# Side-chain preferences of a minibinder for a molybdopterin synthase sulfur carrier

The surface that the binder covers on its target, the molybdopterin synthase sulfur carrier subunit from Planctomycetota, spans several strands and their neighbouring loops. It combines a nonpolar patch with exposed backbone groups and charged side chains.

Target sequence: MQDNAMQIDPTPLARGNATLRISLFAGMADLAGCRAVEIEWAGGSVALLRSSLAAALPAIEPLLGRSAVAVGGVYATNEATVPCDAEVAIIPPVSGG

Starting minibinder, 87 residues: PVKELIAYFKDALNMEGEEAIRDGRILMRLLIEALKKGEVDKEDAKLLLRIARKFRRKIEREGGENPEFKRTMEEFLKALKKFIAEN

Predicted structure:
């Protein structure tokens, strides 16, 4: 049965959310096994980003809480917003000093 | 902390290709902010200037046009030179 008479507003999410590319430095890259990871991201807080990263890459969770998050070249608090097209980096502490 | 940024900037200099460009640009932006906040001393600024000049030469030798990297590098070099001259 065709329903072409309906008012269709299909923004079918054939593409879904934007893909956020996240750079991983030093020990973060070592734990992840890669220097960058891509996740689907519709926007949200840095706190949500940390949770999403830990879910996607459980191996990095032990260091992630001690690492800084940079958004658009600026360190961001957990409350800061991460746009879907942001440039994101995870900056771990230097171990051993 | 600035020590992490300096260490990671040195690491990026030794990397190849687009990863070096991406990491280098991100780190330069963070270091520019650290300079503005007074978090970089003169010895570290001089070290950074030497590393940045090597980095620029390496990228110019290796690869084509990267306007964002060039713009960030120019801003970083200008900020470092100004800081060193004034301190």
């Amino acid at each position: 049965m065709q329903d072409n008479a309906m008012q269709i507003d299909p923004t079918p999410l054939a593409r879904g959310n934007a893909t956020l590319r996240i750079s991983l430095f030093a020990g973060m890259a070592d734990l992840a096994g890669c220097r960058a990871v891509e996740i689907e991201w519709a926007g949200g807080s840095v706190a949500l980003l940390r949770s999403s990263l830990a879910a996607a890459l459980p191996a990095i969770e032990p260091l992630l809480g001690r690492s800084a998050v940079a958004v658009g070249g600026v360190y961001a608090t957990n409350e800061a917003t991460v746009p879907c097209d942001a440039e994101v980096a995870i900056i771990p502490p230097v171990s051993g000093g | 902390p600035v020590k992490e940024l300096i260490a990671y900037f040195k690491d990026a200099l030794n990397m190849e290709g687009e990863e070096a460009i991406r990491d280098g640009r991100i780190l330069m932006r963070l270091l520019i902010e650290a300079l503005k906040k007074g978090e970089v001393d003169k010895e570290d600024a001089k070290l950074l200037l030497r590393i940045a000049r090597k980095f620029r030469r390496k990228i110019e030798r290796e690869g084509g046009e990267n306007p964002e990297f060039k713009r960030t590098m120019e801003e970083f070099l200008k900020a470092l030179k100004k800081f060193i001259a004034e301190n």

From helix 1 of the binder, Y8 lies against target F25, A26, I91, P92 and V94. Helix 2 sets I26 and L27 against target F25, while its charged residues approach target R21, R35 and E87. All structures and binding outcomes described here come from prediction rather than measurement. Each variant is built on the running best, and its substitutions are carried forward only if it improves on that design.

## Helix 1 and the loop around target V94

The first variant changes A to I at position 7 and N to E at position 14, and it is predicted to bind the target better. Binder I7 reaches target V94, where alanine makes no steady contact, while neither residue at position 14 engages the target. The added nonpolar contact is the likelier cause, although the substitutions are not tested separately. Both enter the running best.

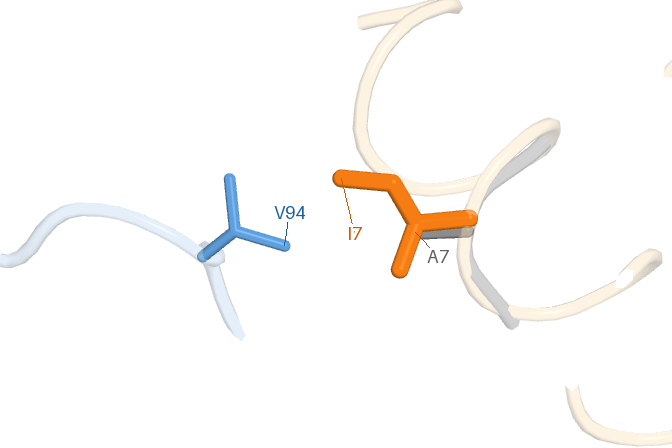
A to I at position 7 beside target V94, with the old side chain gray, the new one orange and the target residue blue. Throughout, dashed lines are the polar contacts of just the one model drawn; the text counts only contacts that most of the models share.

Consider Y to N at position 8 with E to K at position 18. The pair greatly hurts predicted binding. Binder N8 still touches target F25 and hydrogen bonds to the A26 backbone, but it gives up the tyrosine's contacts with I91, P92 and V94. Position 18 has no steady target contact, so the missing ring probably explains the loss.

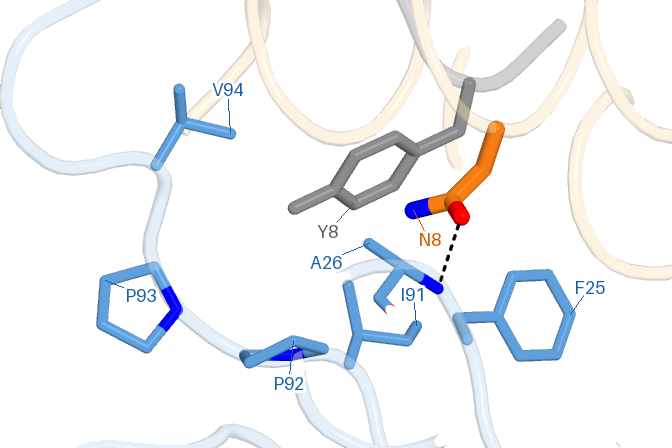
Y to N at position 8, with target F25, A26 and I91 to V94.

One would expect a variant with E to V at position 4, E to F at position 19 and E to Q at position 33 to bind more tightly than the running best. Binder V4 stays against target V94, without the glutamate's backbone hydrogen bond or its contact with target P93. F19 rests on target R35 in place of a salt bridge, and Q33 only grazes target G73 and V74, where E33 lay against V74. These contacts do not readily explain the gain. All three substitutions are carried forward.

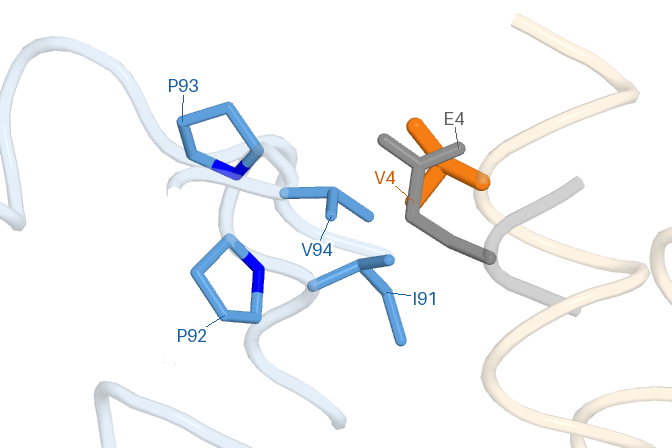
E to V at position 4, with target I91, P92, P93 and V94.

## The patch around target F25 and its borders

Changing L to M at position 5, I to P at position 26 and L to M at position 27 produces much weaker predicted binding. The original residues touch target Y75, F25 and A89, whereas the variant cannot be placed reliably. Proline lacks the backbone hydrogen that a helix uses for bonding and may distort helix 2, though its effect is not isolated.

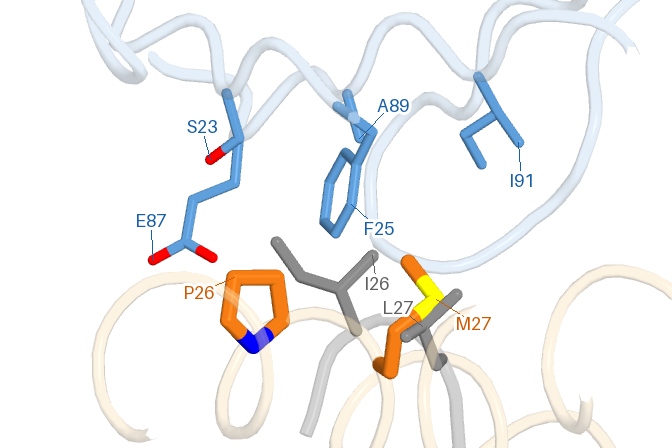
I to P at position 26 and L to M at position 27, with target F25, A89 and I91.

The variant with I to E at position 7 and R to K at position 29 is predicted to bind worse. Binder E7 loses the contact with target V94. K29 preserves the salt bridge to target E87 and the contact with G73, but drops the hydrogen bond to the G72 backbone. This comparison alone cannot say which loss matters.

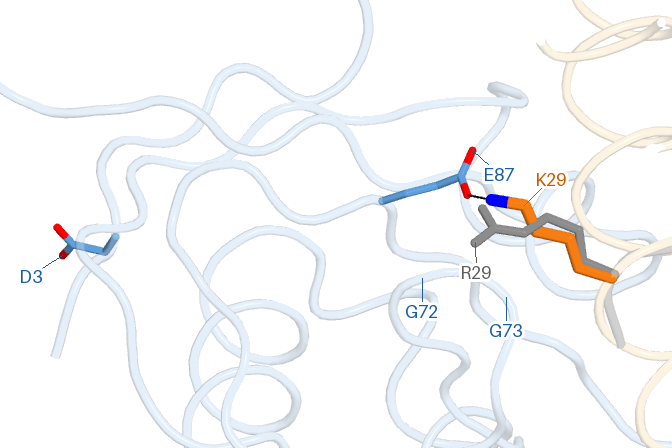
R to K at position 29, with target G72, G73 and E87.

Take next L to F at position 5, Y to D at position 8 and R to K at position 25. Together they severely hurt modelled binding. The binder shifts: position 5 moves from target Y75 to I91, and D8 pairs with target R35, abandoning I91, P92 and V94. K25 keeps the bridge to target E87. New contacts appear elsewhere, but binder I7 leaves target V94, and binder M15 and F19 leave target R35. Added salt bridges seem a poor exchange for aromatic packing.

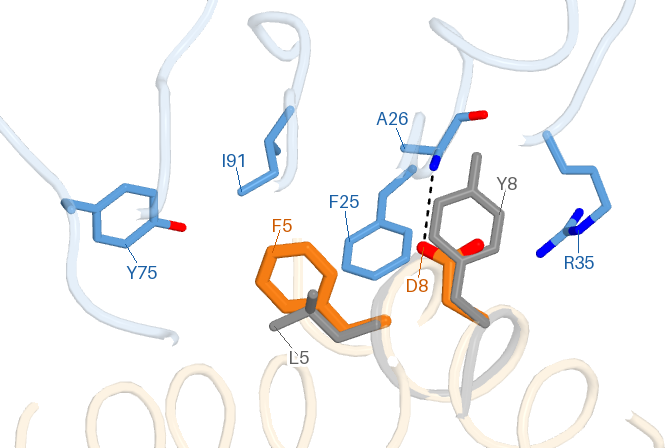
Y to D at position 8 and L to F at position 5, with the old binder laid onto the new pose near target F25, R35, Y75 and I91.

With F to W at position 19 and R to K at position 71, one would expect binding about as tight as that of the running best, which is retained. Either ring at binder position 19 lies on target R35, and position 71 makes no steady contact. The larger ring appears to add little.

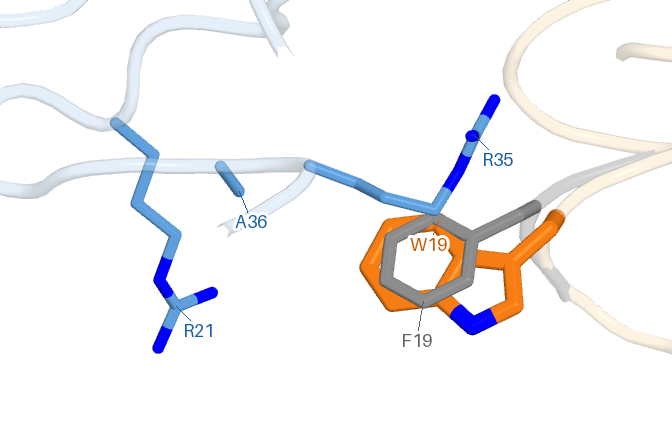
F to W at position 19, with target R21, R35 and A36.

Substituting Y to F at position 8, F to M at position 19 and I to N at position 26 yields far weaker computed binding. No dependable arrangement of the complex emerges. Phenylalanine lacks the hydroxyl that presumably bonds to the backbone of target P92 and P93, and asparagine is polar where isoleucine covered target F25 and A89. Either could be costly, and a contribution from binder M19 is not excluded.

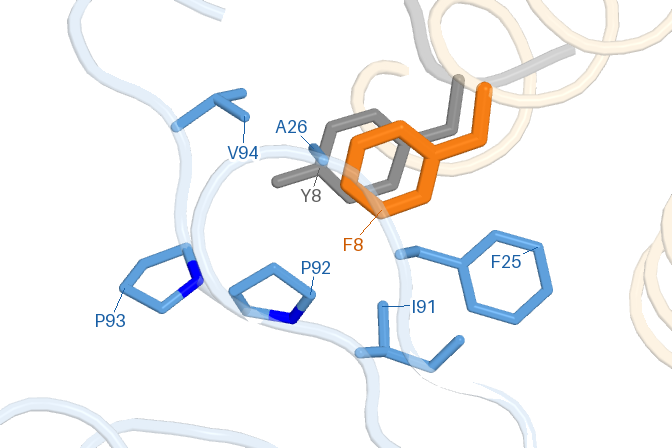
Y to F at position 8, with target F25, A26 and I91 to V94.

The variant carrying V to Q at position 4 and M to G at position 15 is predicted to bind worse. Binder Q4 keeps contact with target V94 and adds hydrogen bonds to the P92 and V94 backbone, while G15 loses the methionine's contact with target R35. Glycine may also loosen the binder's loop, and hydrogen bonds that compete with water often repay little.

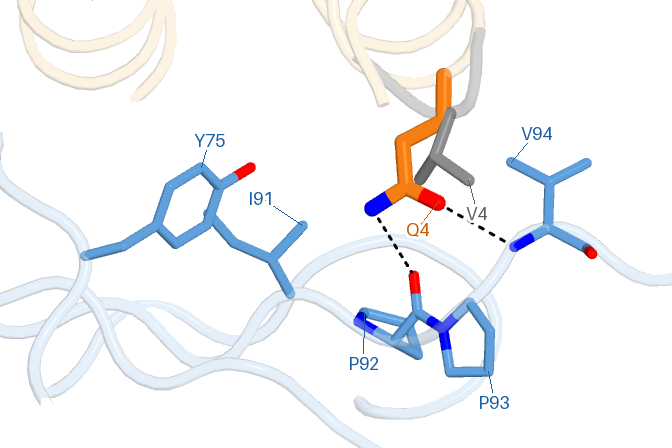
V to Q at position 4, with target Y75, P92 and V94.

## The charged rim and the adjoining nonpolar contacts

Consider R to D at position 22 with L to A at position 27. This pair sharply reduces predicted binding. In the running best, R22 hydrogen bonds to target S23 and the R35 backbone, despite nearby positive charges, and L27 touches target F25. The variant's placement is uncertain, but both replacements are plausibly too short for those roles.

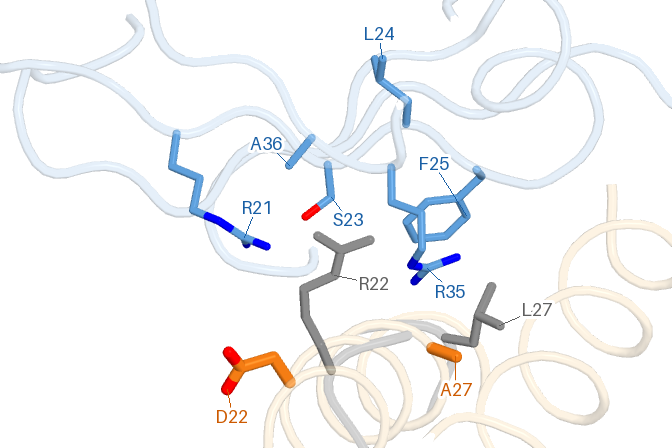
R to D at position 22 and L to A at position 27, with target R21, S23, F25 and R35.

One would expect Y to N at position 8, F to W at position 19 and R to K at position 25 to make binding much weaker. Binder N8 again falls short of target I91, P92 and V94. W19 lies on target R21 instead of R35, and K25 still pairs with target E87. Although helix 2 gains hydrogen bonds, binder I7 loses target V94 and binder D23 loses its bridge to target R35. Since W19 is tolerated in an earlier variant, suspicion falls mainly on position 8.

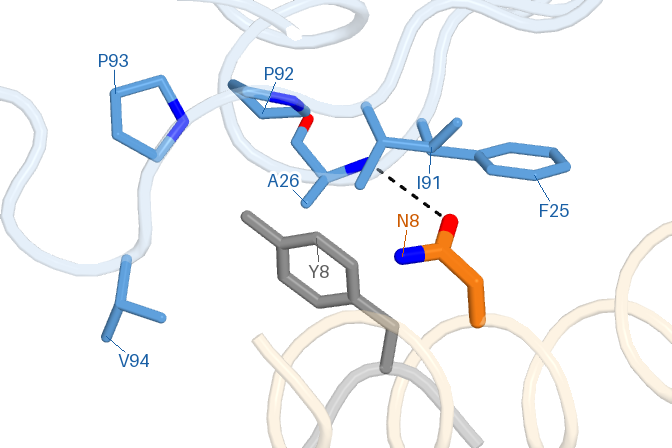
Y to N at position 8, with target F25, I91, P92 and V94.

Changing L to G at position 5, M to Q at position 15 and R to E at position 25 produces far weaker predicted binding. These positions lose their contacts with target Y75, R35 and E87, respectively, and E25 may repel its former partner. Binder P1 picks up target Y75, while binder R29 loses its bond to target G72. No single loss can be blamed.

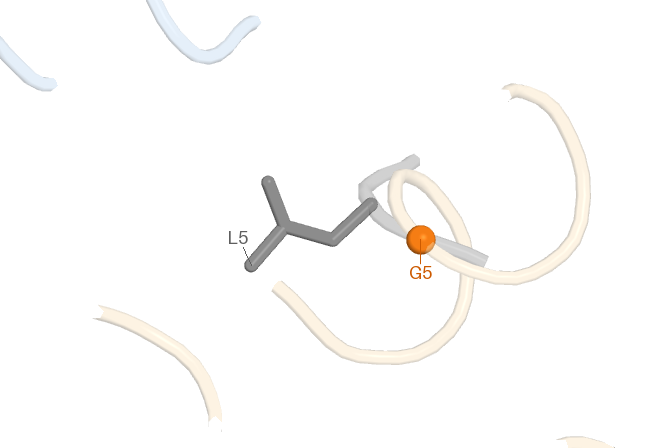
L to G at position 5, with the old binder laid onto the new pose and no target residue near enough to draw.

The variant with F to W at position 19, R to K at position 22 and L to Y at position 27 is modelled as binding much worse. It has no trustworthy docked structure to inspect. Lysine may fail to reproduce arginine's hydrogen bonds, and tyrosine may be too bulky for leucine's place beside target F25.

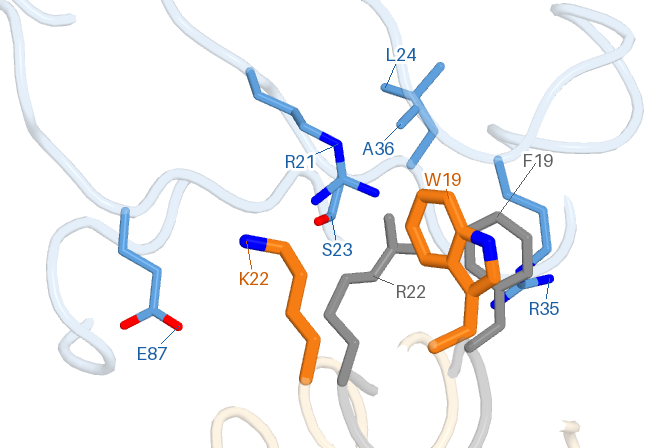
R to K at position 22 and F to W at position 19, with target R21, S23 and R35.

Take R to E at position 22, L to F at position 27 and Q to M at position 33. The combination greatly hurts predicted binding. Binder E22 forms a salt bridge with target R21, F27 reaches target I91 as well as F25, and M33 remains marginal. These contacts look favorable, but the hydrogen bonds to target S23 and R35 disappear, and they may matter more than matching charges.

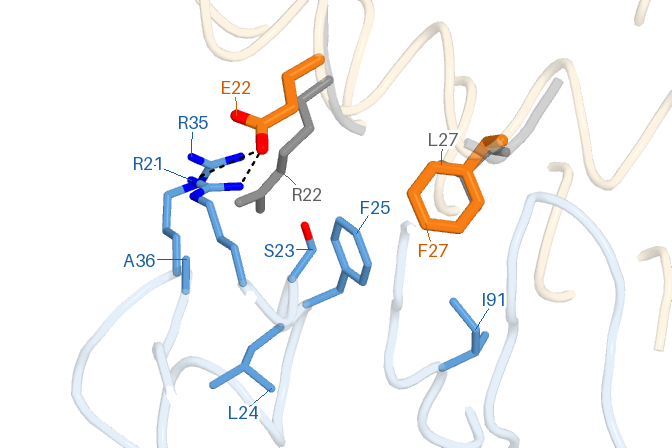
R to E at position 22 and L to F at position 27, with target R21, S23, F25 and I91.

With L to M at position 5, R to K at position 22 and I to V at position 26, one would expect much weaker binding. Binder M5 retains target Y75, but K22 stays near the positive target R21 without arginine's hydrogen bonds. The smaller V26 keeps target F25 and loses A89, and binder L30 loses target I91. Even conservative substitutions seem able to disturb this fit.

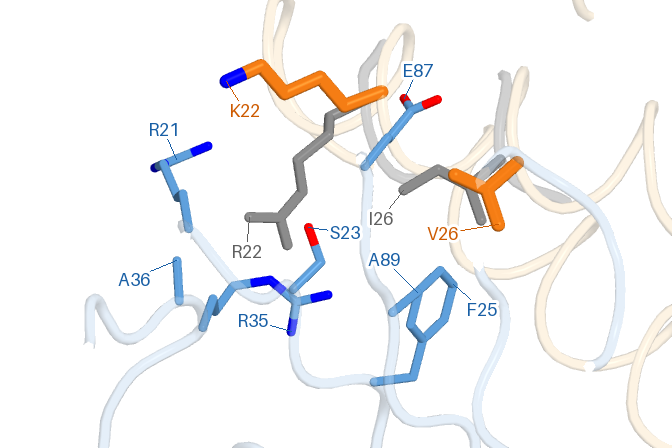
R to K at position 22 and I to V at position 26, with target R21, S23, F25 and A89.

Substituting Y to S at position 8, D to E at position 23 and R to Y at position 29 gives far weaker computed binding. Of the tyrosine's partners, S8 retains only target F25, and binder L5 and I7 lose target Y75 and V94. Y29 forfeits the bridge to target E87, whereas E23 preserves the contacts with target F25 and R35. Positions 8 and 29 are therefore the likelier causes.

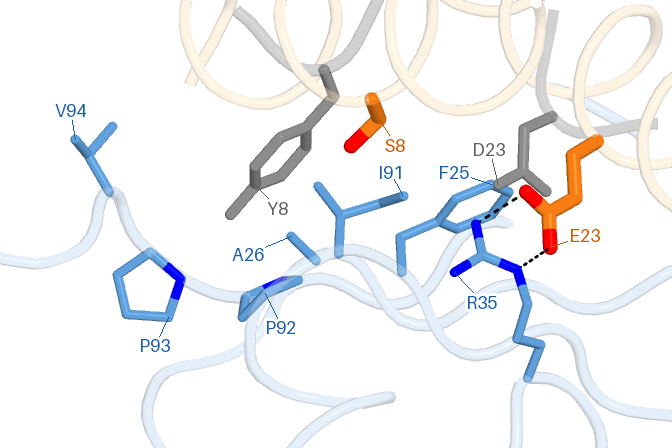
Y to S at position 8 and D to E at position 23, with target F25, R35, P92 and V94.

The variant with R to N at position 22, L to Q at position 27 and R to Y at position 29 is predicted to bind much worse. Its position on the target is unresolved. The replaced residues engage target S23, F25 and E87, respectively, so helix 2 plausibly loses polar and nonpolar support together.

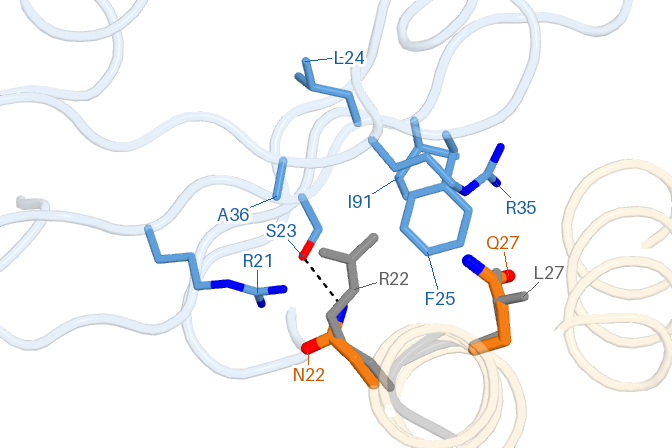
R to N at position 22 and L to Q at position 27, with target S23, F25 and R35.

Consider F to E at position 19, D to E at position 23 and R to K at position 29. Together they help predicted binding and are carried forward. Binder E19, the starting residue, still rests on target R35, and E23 keeps target F25 and the R35 salt bridge. K29 holds target E87 but loses the G72 hydrogen bond, and binder I26 gains contact with target E87. More negative charge near the target's arginines may help, though no substitution is isolated. The tolerance of K29 here suggests that its earlier setback owed more to the accompanying E7.

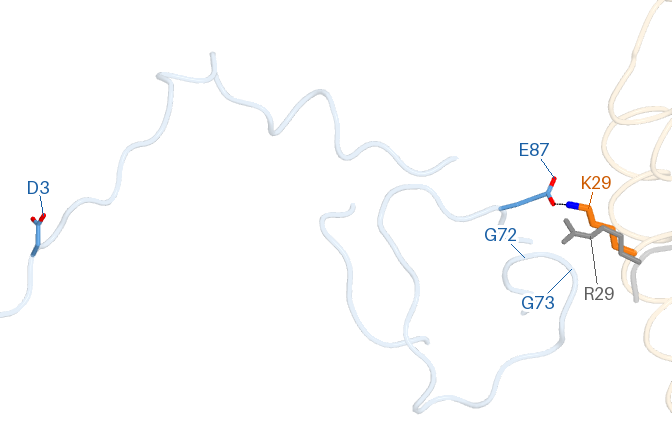
R to K at position 29, beside target G72, G73 and E87.

## The interface as a whole

This last variant is the best overall, with a confidently modelled interface and far better predicted binding than the starting design.

Final sequence: PVKVLIIYFKDALEMEGEEAIREGRILMKLLIQALKKGEVDKEDAKLLLRIARKFRRKIEREGGENPEFKRTMEEFLKALKKFIAEN

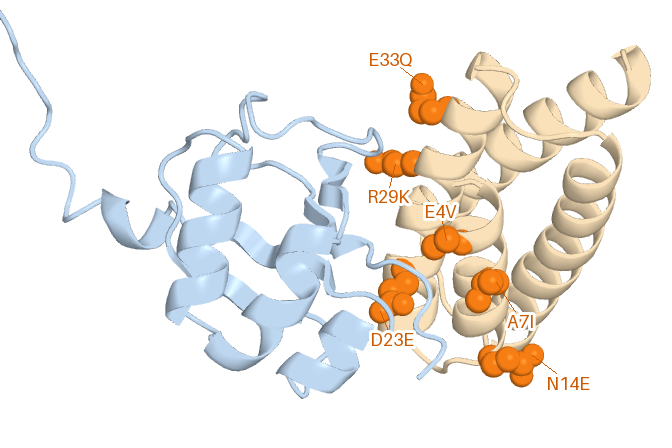
The final complex, with the target pale blue, the binder pale orange and side chains that differ from the start as orange spheres.

The predictions favor a binder that covers the patch around target F25 and I91 with well-fitted side chains. Tyrosine at position 8 combines a broad ring with hydrogen bonds to the target backbone, and I26 and L27 supply aliphatic packing. Every variant replacing one of these fares much worse, always alongside other substitutions. Binder L30 extends the covered surface but is never varied.

Around this centre, the predictions favor arginine at position 22 for hydrogen bonding, an acid at 23 facing target R35, and positive residues at 25 and 29 facing target E87. Nonpolar residues at 4, 5, 7 and 15 accompany the better designs, although I7 is not among the final steady contacts. Position 19 accommodates either glutamate or an aromatic ring.

The predictions argue against small polar residues at position 8, proline or shorter side chains at 26, changes of size or polarity at 27, and charge reversal at 22 or 25. A new salt bridge or hydrogen bond is no assurance of tighter predicted binding when existing contacts are given up with it.